Scientist: Which surface of the target does this nanobody cover?

Colleague: A mostly helical patch on an IrrE N-terminal-like domain-containing protein, where exposed leucines lie beside aromatic and charged side chains. All structures and outcomes here are computed, and none has been measured experimentally.

Scientist: The target sequence is: MQKLMEHAALLGCRVYFLPLHEGMYGYLATGQDVVINSRLPEGFQREVLAHELGHVHYGHDLRTRHDSPRDETRADMYAARLLIEPIEYAIAESLHDGCHPSIAGELRVSRKMLKIWLQWMKGKAA

The starting nanobody is: QVQLVESGGGLVQAGGSLRLSCTASGRISLILTAAWFRQAPGKERDRVSAIFFGSGKTWYHDSVKGRFTISRDNAKNTVYLQMNSLKPEDTAVYYCAAIAETADSGGSLRTYWGQGTQVTVSS

Modelled complex:
């Protein structure tokens, strides 16, 4: 979390942890204020924060484009690149014999986030 | 290792100008965002200005808007802060910070900080 807070500060984001309704993970408020649901597990809070920071980085205006799969994909890819280090992945892959659920657990990320990162790495390989 | 190196600080009279430079040392392959921060003694570190390399958008703290200009030279991996009409309250250590990837990072996004450069504005 501390690295994500430093990243947020560089982007000019203020991060608030507030209790939100079930099913609400977080959102961008007016300006660059990021609200994260304080009721989520810490690992999921990190993923929501990293995703919202992706929206800030790309300048996505979610007020006028509520359903933008391209913008969501870019934010997810940004989050994956922020949360997963290649050397830590390589160690986790070796320890867990390529088992993705076990690798995601070792890296303290969701299986969804790991899949997104693997997709990024595949597209990057040259 | 990758480091950010600030230069251009010093002592200047009020109303004067300084130009700060921040150059990436090492193997930065892509800077995504850069910012200047400043910290006066006993104060928190504050963001002064930022630039987003993709869009070219800039941001300025209200206390420096109209006096400071952030710019970049992508070919040199360098970010500049032109500081005009300096005031004694601008006295601080100025830090360069960047969100970047290195050729060796595997595409991970990392935050890098310089060691800071002192700017002193005398009355």
């Amino acid at each position: 979390m501390q690295k994500l807070m430093e990243h947020a500060a560089l982007l000019g984001c203020r991060v608030y942890f507030l209790p939100l309704h079930e099913g609400m993970y977080g959102y961008l408020a007016t300006g660059q204020d990021v609200v994260i649901n304080s009721r989520l597990p810490e690992g999921f809070q990190r993923e929501v924060l990293a995703h919202e920071l992706g929206h800030v980085h790309y300048g996505h205006d979610l007020r006028t484009r509520h359903d933008s799969p391209r913008d969501e994909t870019r934010a997810d890819m940004y989050a994956a690149r922020l949360l997963i280090e290649p050397i830590e992945y390589a160690i986790a892959e070796s320890l867990h014999d390529g088992c993705h659920p076990s690798i995601a657990g070792e890296l303290r990320v969701s299986r969804k986030m790991l899949k997104i990162w693997l997709q990024w790495m595949k597209g990057k390989a040259a | 290792q990758v480091q950010l190196v600030e230069s251009g600080g010093g002592l200047v009279q009020a109303g004067g100008s300084l130009r700060l430079s921040c150059t990436a040392s090492g193997r930065i392959s892509l800077i995504l965002t850069a910012a200047w921060f400043r910290q006066a003694p006993g104060k928190e570190r504050d963001r002064v200005s930022a630039i987003f390399f993709g869009s070219g958008k800039t941001w300025y703290h209200d206390s420096v808007k109209g006096r400071f200009t952030i710019s970049r030279d992508n070919a040199k991996n360098t970010v500049y802060l032109q500081m005009n009409s300096l005031k004694p309250e601008d006295t601080a250590v100025y830090y360069c910070a960047a969100i970047a990837e290195t050729a060796d990072s595997g595409g991970s996004l990392r935050t890098y900080w310089g060691q800071g450069t002192q700017v002193t504005v005398s009355s």

Numbering runs sequentially along each chain, without an antibody scheme. How do the two meet?

Colleague: The binder's T33, A35, F37, A97 and I99 gather around target L10. Further along CDR3, L109 lies against target Y78 and R81, while E101 and R110 form salt bridges with target R81 and E85, respectively.

Scientist: Suppose I99L is introduced into the binder. What happens to its binding?

Colleague: It is predicted to weaken greatly. I99 touches target H7, L10 and L11, whereas leucine keeps H7, reaches Y78 and leaves both target leucines. The binder's T33, A35 and A97 also lose L10. Moving the side chain's branch point apparently spoils the fit of the whole cluster, so the starting design remains the baseline.

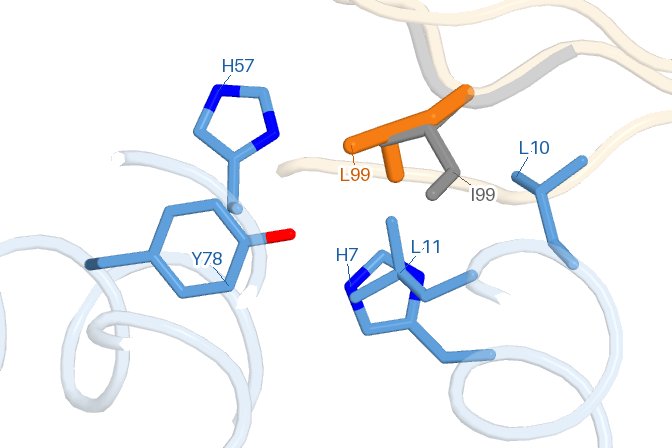
I99L with target H7, L10, L11, H57 and Y78; close-ups show the old side chain in gray, the new in orange and target residues in blue. The close-ups each come from a single predicted structure, whose polar contacts are dashed; the text counts only contacts that most of the models share.

Scientist: Verdict on S105P?

Colleague: Beneficial in the prediction, and it enters the baseline. This CDR3 serine only grazes target P86, and proline only grazes M121 and K124. Around it, binder S108 loses its hydrogen bond to the target's I84 backbone, but G106 gains a backbone hydrogen bond to target W120, and T111 bonds to target H7. Proline restricts the backbone, so it may help by shaping the loop.

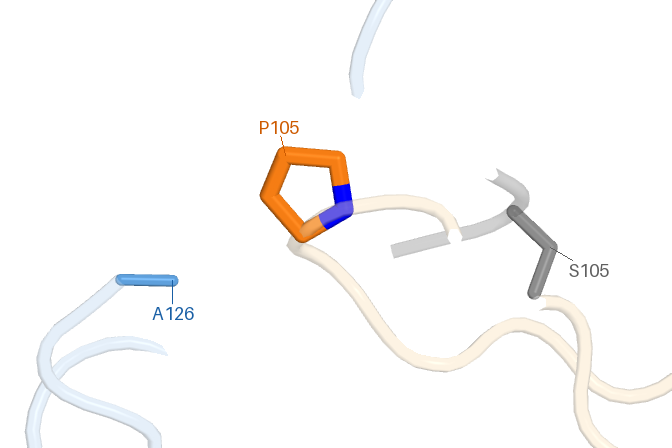
S105P near target A126, with the old binder laid onto the new pose.

Scientist: Does A100V+T111L render the binder less effective?

Colleague: No, it is predicted to be more effective, and both substitutions are kept. Position 100 has no lasting target contact with either side chain. At 111, leucine trades threonine's hydrogen bond to target H7 for packing against E6, H7 and L10, plausibly extending the hydrophobic cluster. Binder R110 also gains hydrogen bonds to the backbone of target R81 and L82. Leucine looks the likelier contributor, but this trial cannot separate the two.

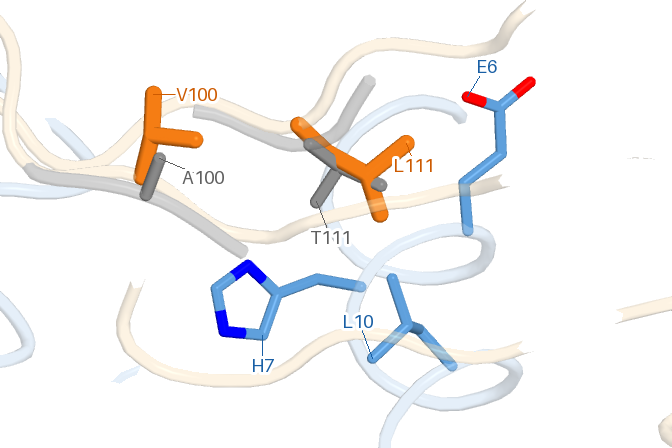
A100V+T111L with target E6, H7 and L10.

Scientist: Suppose we introduce G54Y, in CDR2?

Colleague: Probably little change in predicted binding, so the baseline stays. Glycine has no persistent contact, while tyrosine rests against target Y58 and hydrogen-bonds to R74. Binder R110 meanwhile loses its bond to the target's R81 backbone. New contacts at the edge of a site need not bring a net gain.

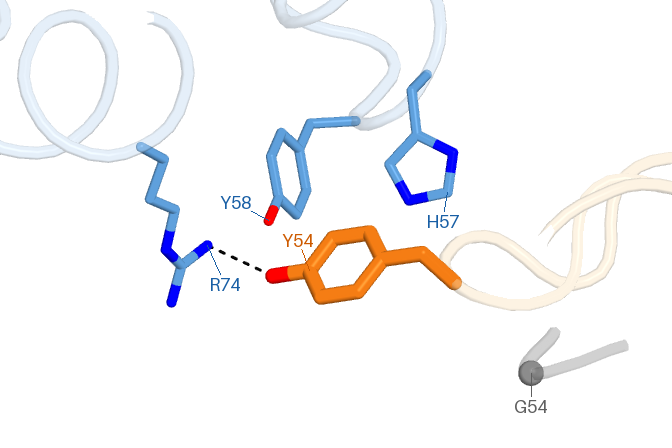
G54Y with target H57, Y58 and R74.

Scientist: Verdict on E101T?

Colleague: Neutral as modelled, and it is not kept. In this baseline, the glutamate forms salt bridges with target R81 and K124. Threonine replaces those with a hydrogen bond to R81, and binder W113 regains a bond to target E6. The negative charge seems dispensable when a small polar group can still meet the arginine.

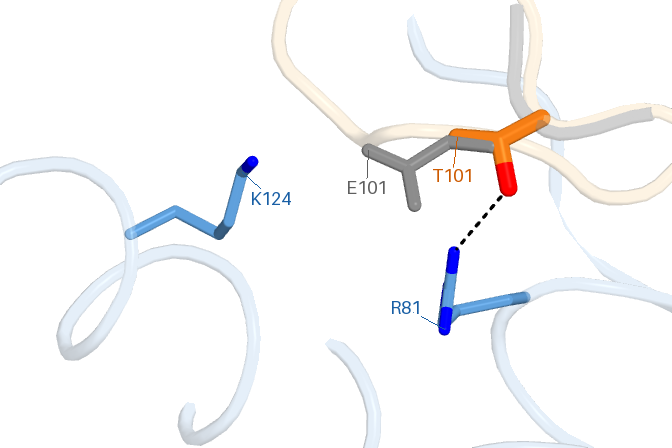
E101T with target R81 and K124.

Scientist: Does G107L make the binder less effective?

Colleague: No, more effective by the prediction, and it joins the baseline. Leucine preserves glycine's backbone hydrogen bond to target R81 and adds a side chain against target W120. Binder W113 bonds to target E6 here too, while E101 loses its bridge to K124. Covering the tryptophan with a nonpolar group, without disturbing the backbone bond, probably explains the gain.

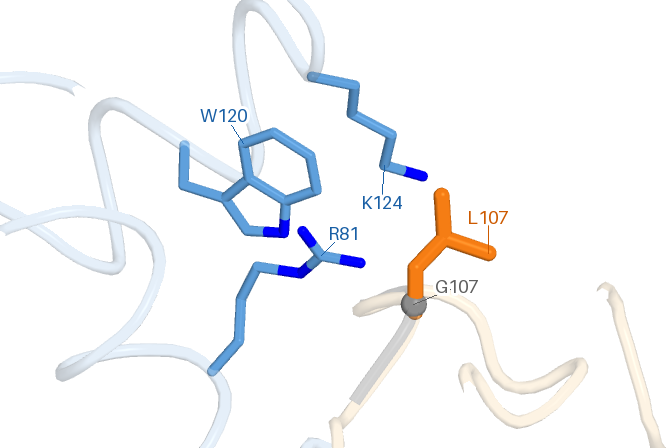
G107L with target R81, W120 and K124.

Scientist: What would L32P+I99V do?

Colleague: Binding would probably be much weaker in the model, so neither is kept. Proline in CDR1 still touches target H57, as leucine does. Valine holds target H7 and L10 but no longer reaches L11. Binder A35 and R47 lose their packing against L10, and L109 loses its backbone hydrogen bond to target R81. A shorter side chain may underfill the cluster, though proline could also be distorting its loop.

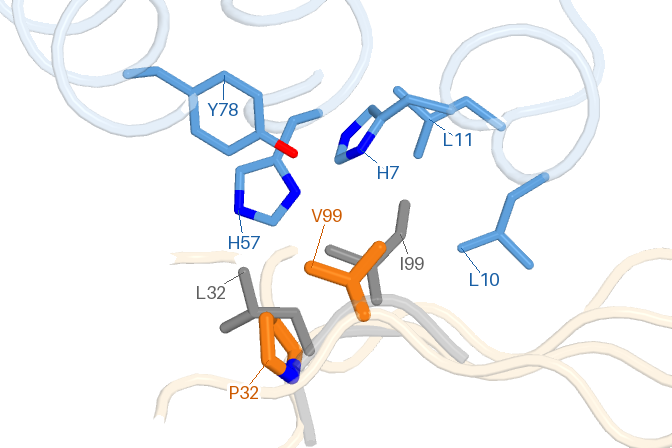
L32P+I99V with target H7, L10, L11, H57 and Y78.

Scientist: Verdict on L109D?

Colleague: Strongly detrimental in the prediction, and the baseline stands. L109 nestles against target Y78, R81 and L82, and its backbone pairs with that of R81. With aspartate, the binder cannot be placed reliably, so there are no new contacts to describe. A short, charged group is presumably a poor match for this largely nonpolar spot, even with an arginine nearby.

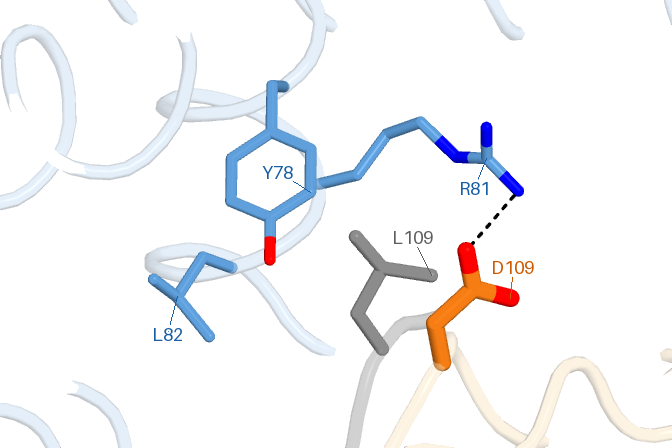
L109D with target Y78, R81 and L82.

Scientist: Does E101Y render the binder less effective?

Colleague: Yes, far less in the model, and it is dropped. Tyrosine replaces the salt bridge to target R81 with a hydrogen bond and packing. However, binder D104 leaves target P86, G106 loses its bond to W120, and R110 loses its bond to the R81 backbone. Since threonine is tolerated here, the likelier problem is the ring's bulk displacing CDR3, rather than the missing charge.

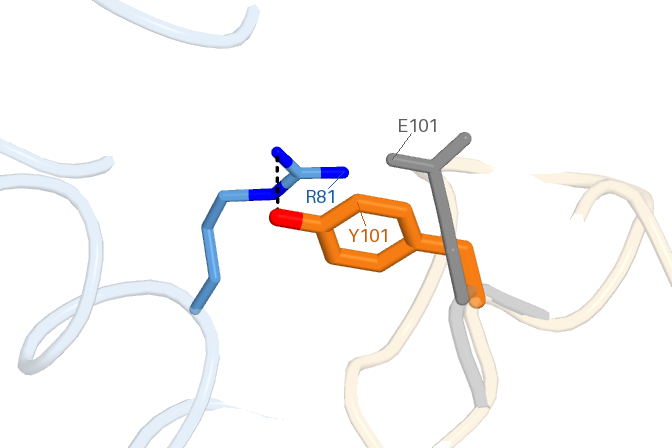
E101Y with target R81.

Scientist: Suppose G106L goes into the binder?

Colleague: Predicted binding falls sharply, so glycine stays. Its backbone hydrogen bond to target W120 disappears, and leucine merely brushes P86. Binder D104 loses target P86, and L109 loses its backbone pairing with target R81. Glycine may permit a turn that leucine cannot comfortably adopt, unlike at neighbouring position 107.

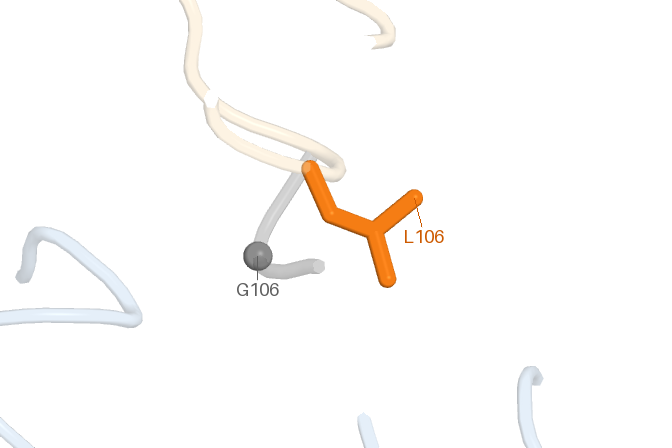
G106L, with the old binder laid onto the new pose and no target residue near enough to draw.

Scientist: Verdict on A35Y+R110K?

Colleague: Predicted to be very detrimental, and neither is carried forward. In the baseline, A35 sits against target L10, while R110 forms a salt bridge with E85 and bonds to the backbone of R81 and L82. The variant has no dependable binding pose. Tyrosine might crowd L10, and lysine lacks arginine's broad array of hydrogen-bond donors, but either or both could be responsible.

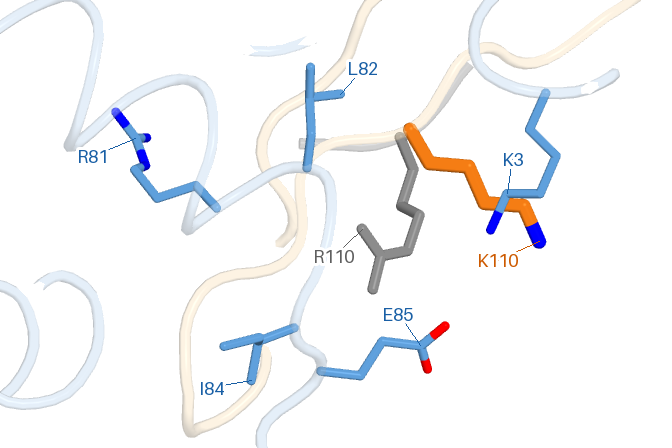
R110K with target K3, R81, L82, I84 and E85, the variant laid onto the earlier design's pose.

Scientist: Does G54F make the binder less effective?

Colleague: No, about equally effective as computed, and the baseline is unchanged. Like glycine, phenylalanine finds no lasting target contact. As with tyrosine, binder R110 loses its bond to the target's R81 backbone. Position 54 seems to have room for a ring but to gain little from one.

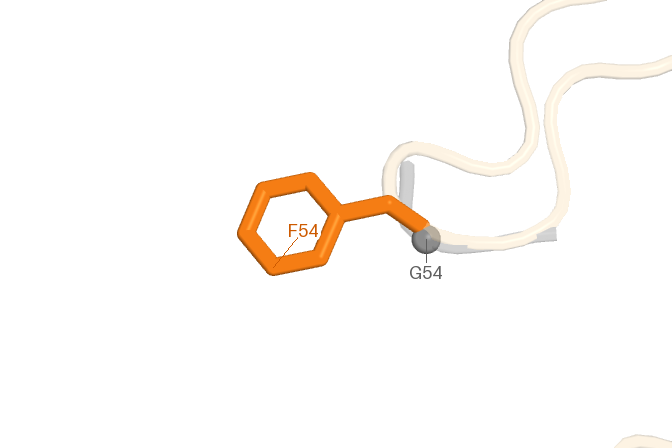
G54F, with no target residue near enough to draw.

Scientist: What would happen with I99F+L111G?

Colleague: Binding is expected to weaken greatly, so both are set aside. I99 and L111 share target H7 and L10, with I99 also reaching L11 and L111 reaching E6. The variant's placement is too uncertain to yield contacts. Phenylalanine may overfill one part of the cluster while glycine empties another, though their effects cannot be told apart.

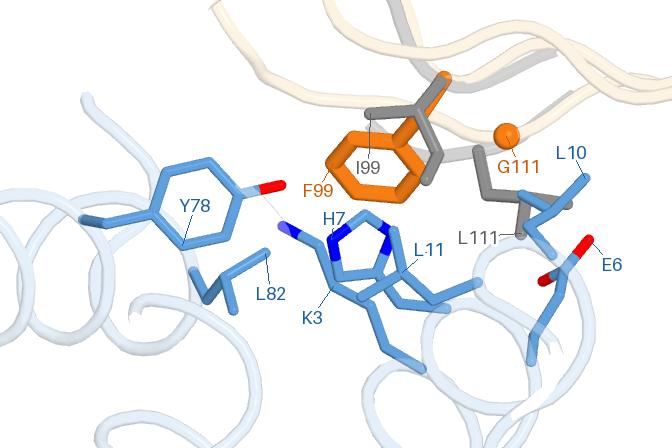
I99F+L111G with target K3, E6, H7, L10, L11, Y78 and L82.

Scientist: Verdict on L109M?

Colleague: Strongly detrimental in the model, so leucine stays. Methionine still touches target Y78, R81 and L82, but the backbone pairing with R81 is gone. Binder L32, D104 and G106 also lose target H57, P86 and W120, respectively, and new contacts from T33 and R47 do not compensate. Together with aspartate, this suggests that the site needs leucine's shape as well as its nonpolar character.

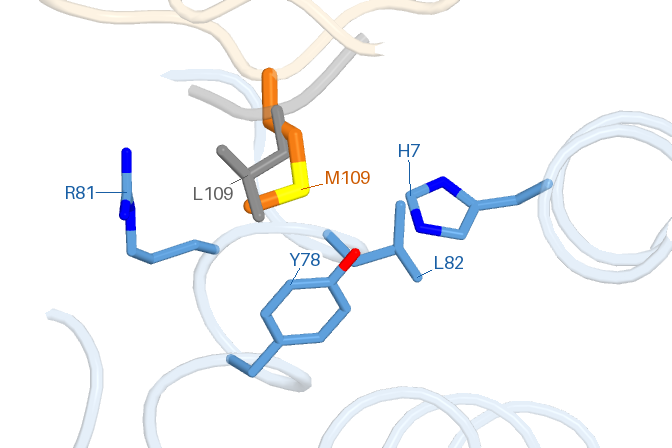
L109M with target H7, Y78, R81 and L82.

Scientist: Does S108T render the binder less effective?

Colleague: No, predicted binding is about the same, and serine is retained. Both side chains only skim target R81, I84, E85 and P86. Binder R47 gains contact with target G12, and R110 loses its bond to the R81 backbone. The extra methyl group seems to find little to do.

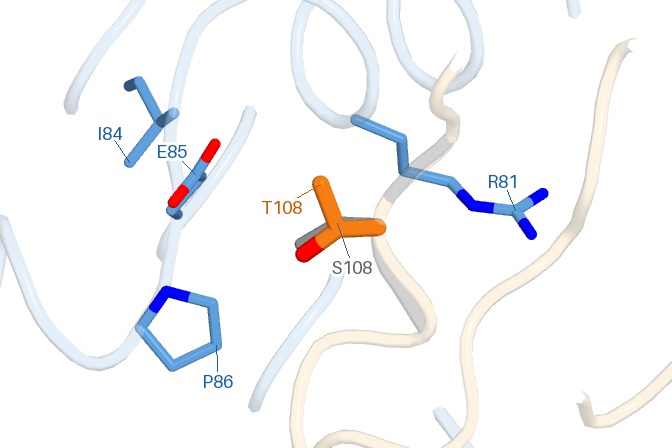
S108T with target R81, I84, E85 and P86.

Scientist: Which design comes out best overall?

Colleague: The one carrying A100V+S105P+G107L+T111L, all in CDR3. It is predicted to bind far better than the start, with a confidently modelled interface.

Its sequence is: QVQLVESGGGLVQAGGSLRLSCTASGRISLILTAAWFRQAPGKERDRVSAIFFGSGKTWYHDSVKGRFTISRDNAKNTVYLQMNSLKPEDTAVYYCAAIVETADPGLSLRLYWGQGTQVTVSS

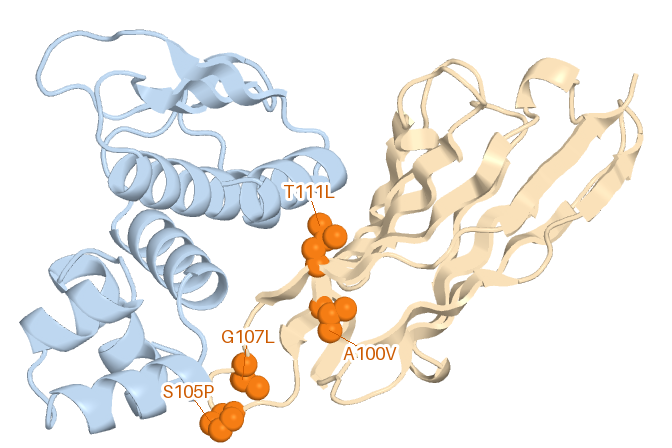
The whole final complex, with the target in pale blue, the binder in pale orange and the side chains that differ from the start as orange spheres.

Scientist: So what does this target want from a binder?

Colleague: The predictions favor closely fitted nonpolar side chains around target H7, L10 and L11, with isoleucine at binder position 99 and, on evidence from paired substitutions, leucine at 111 and a small residue at 35. They favor leucine at 109 against target Y78, R81 and L82, and leucine at 107 against W120, both with backbone hydrogen bonds to R81. Proline at 105 and glycine at 106 appear to support that loop. Arginine at 110 suits target E85, though it is never varied alone, and glutamate or threonine at 101 suits target R81.

Positions 54 and 108 tolerate the substitutions tried without a predicted gain. The changes to avoid are a bulky ring at 101, leucine at 106, a charge at 109, and even mild-looking hydrophobic swaps at 99 or 109.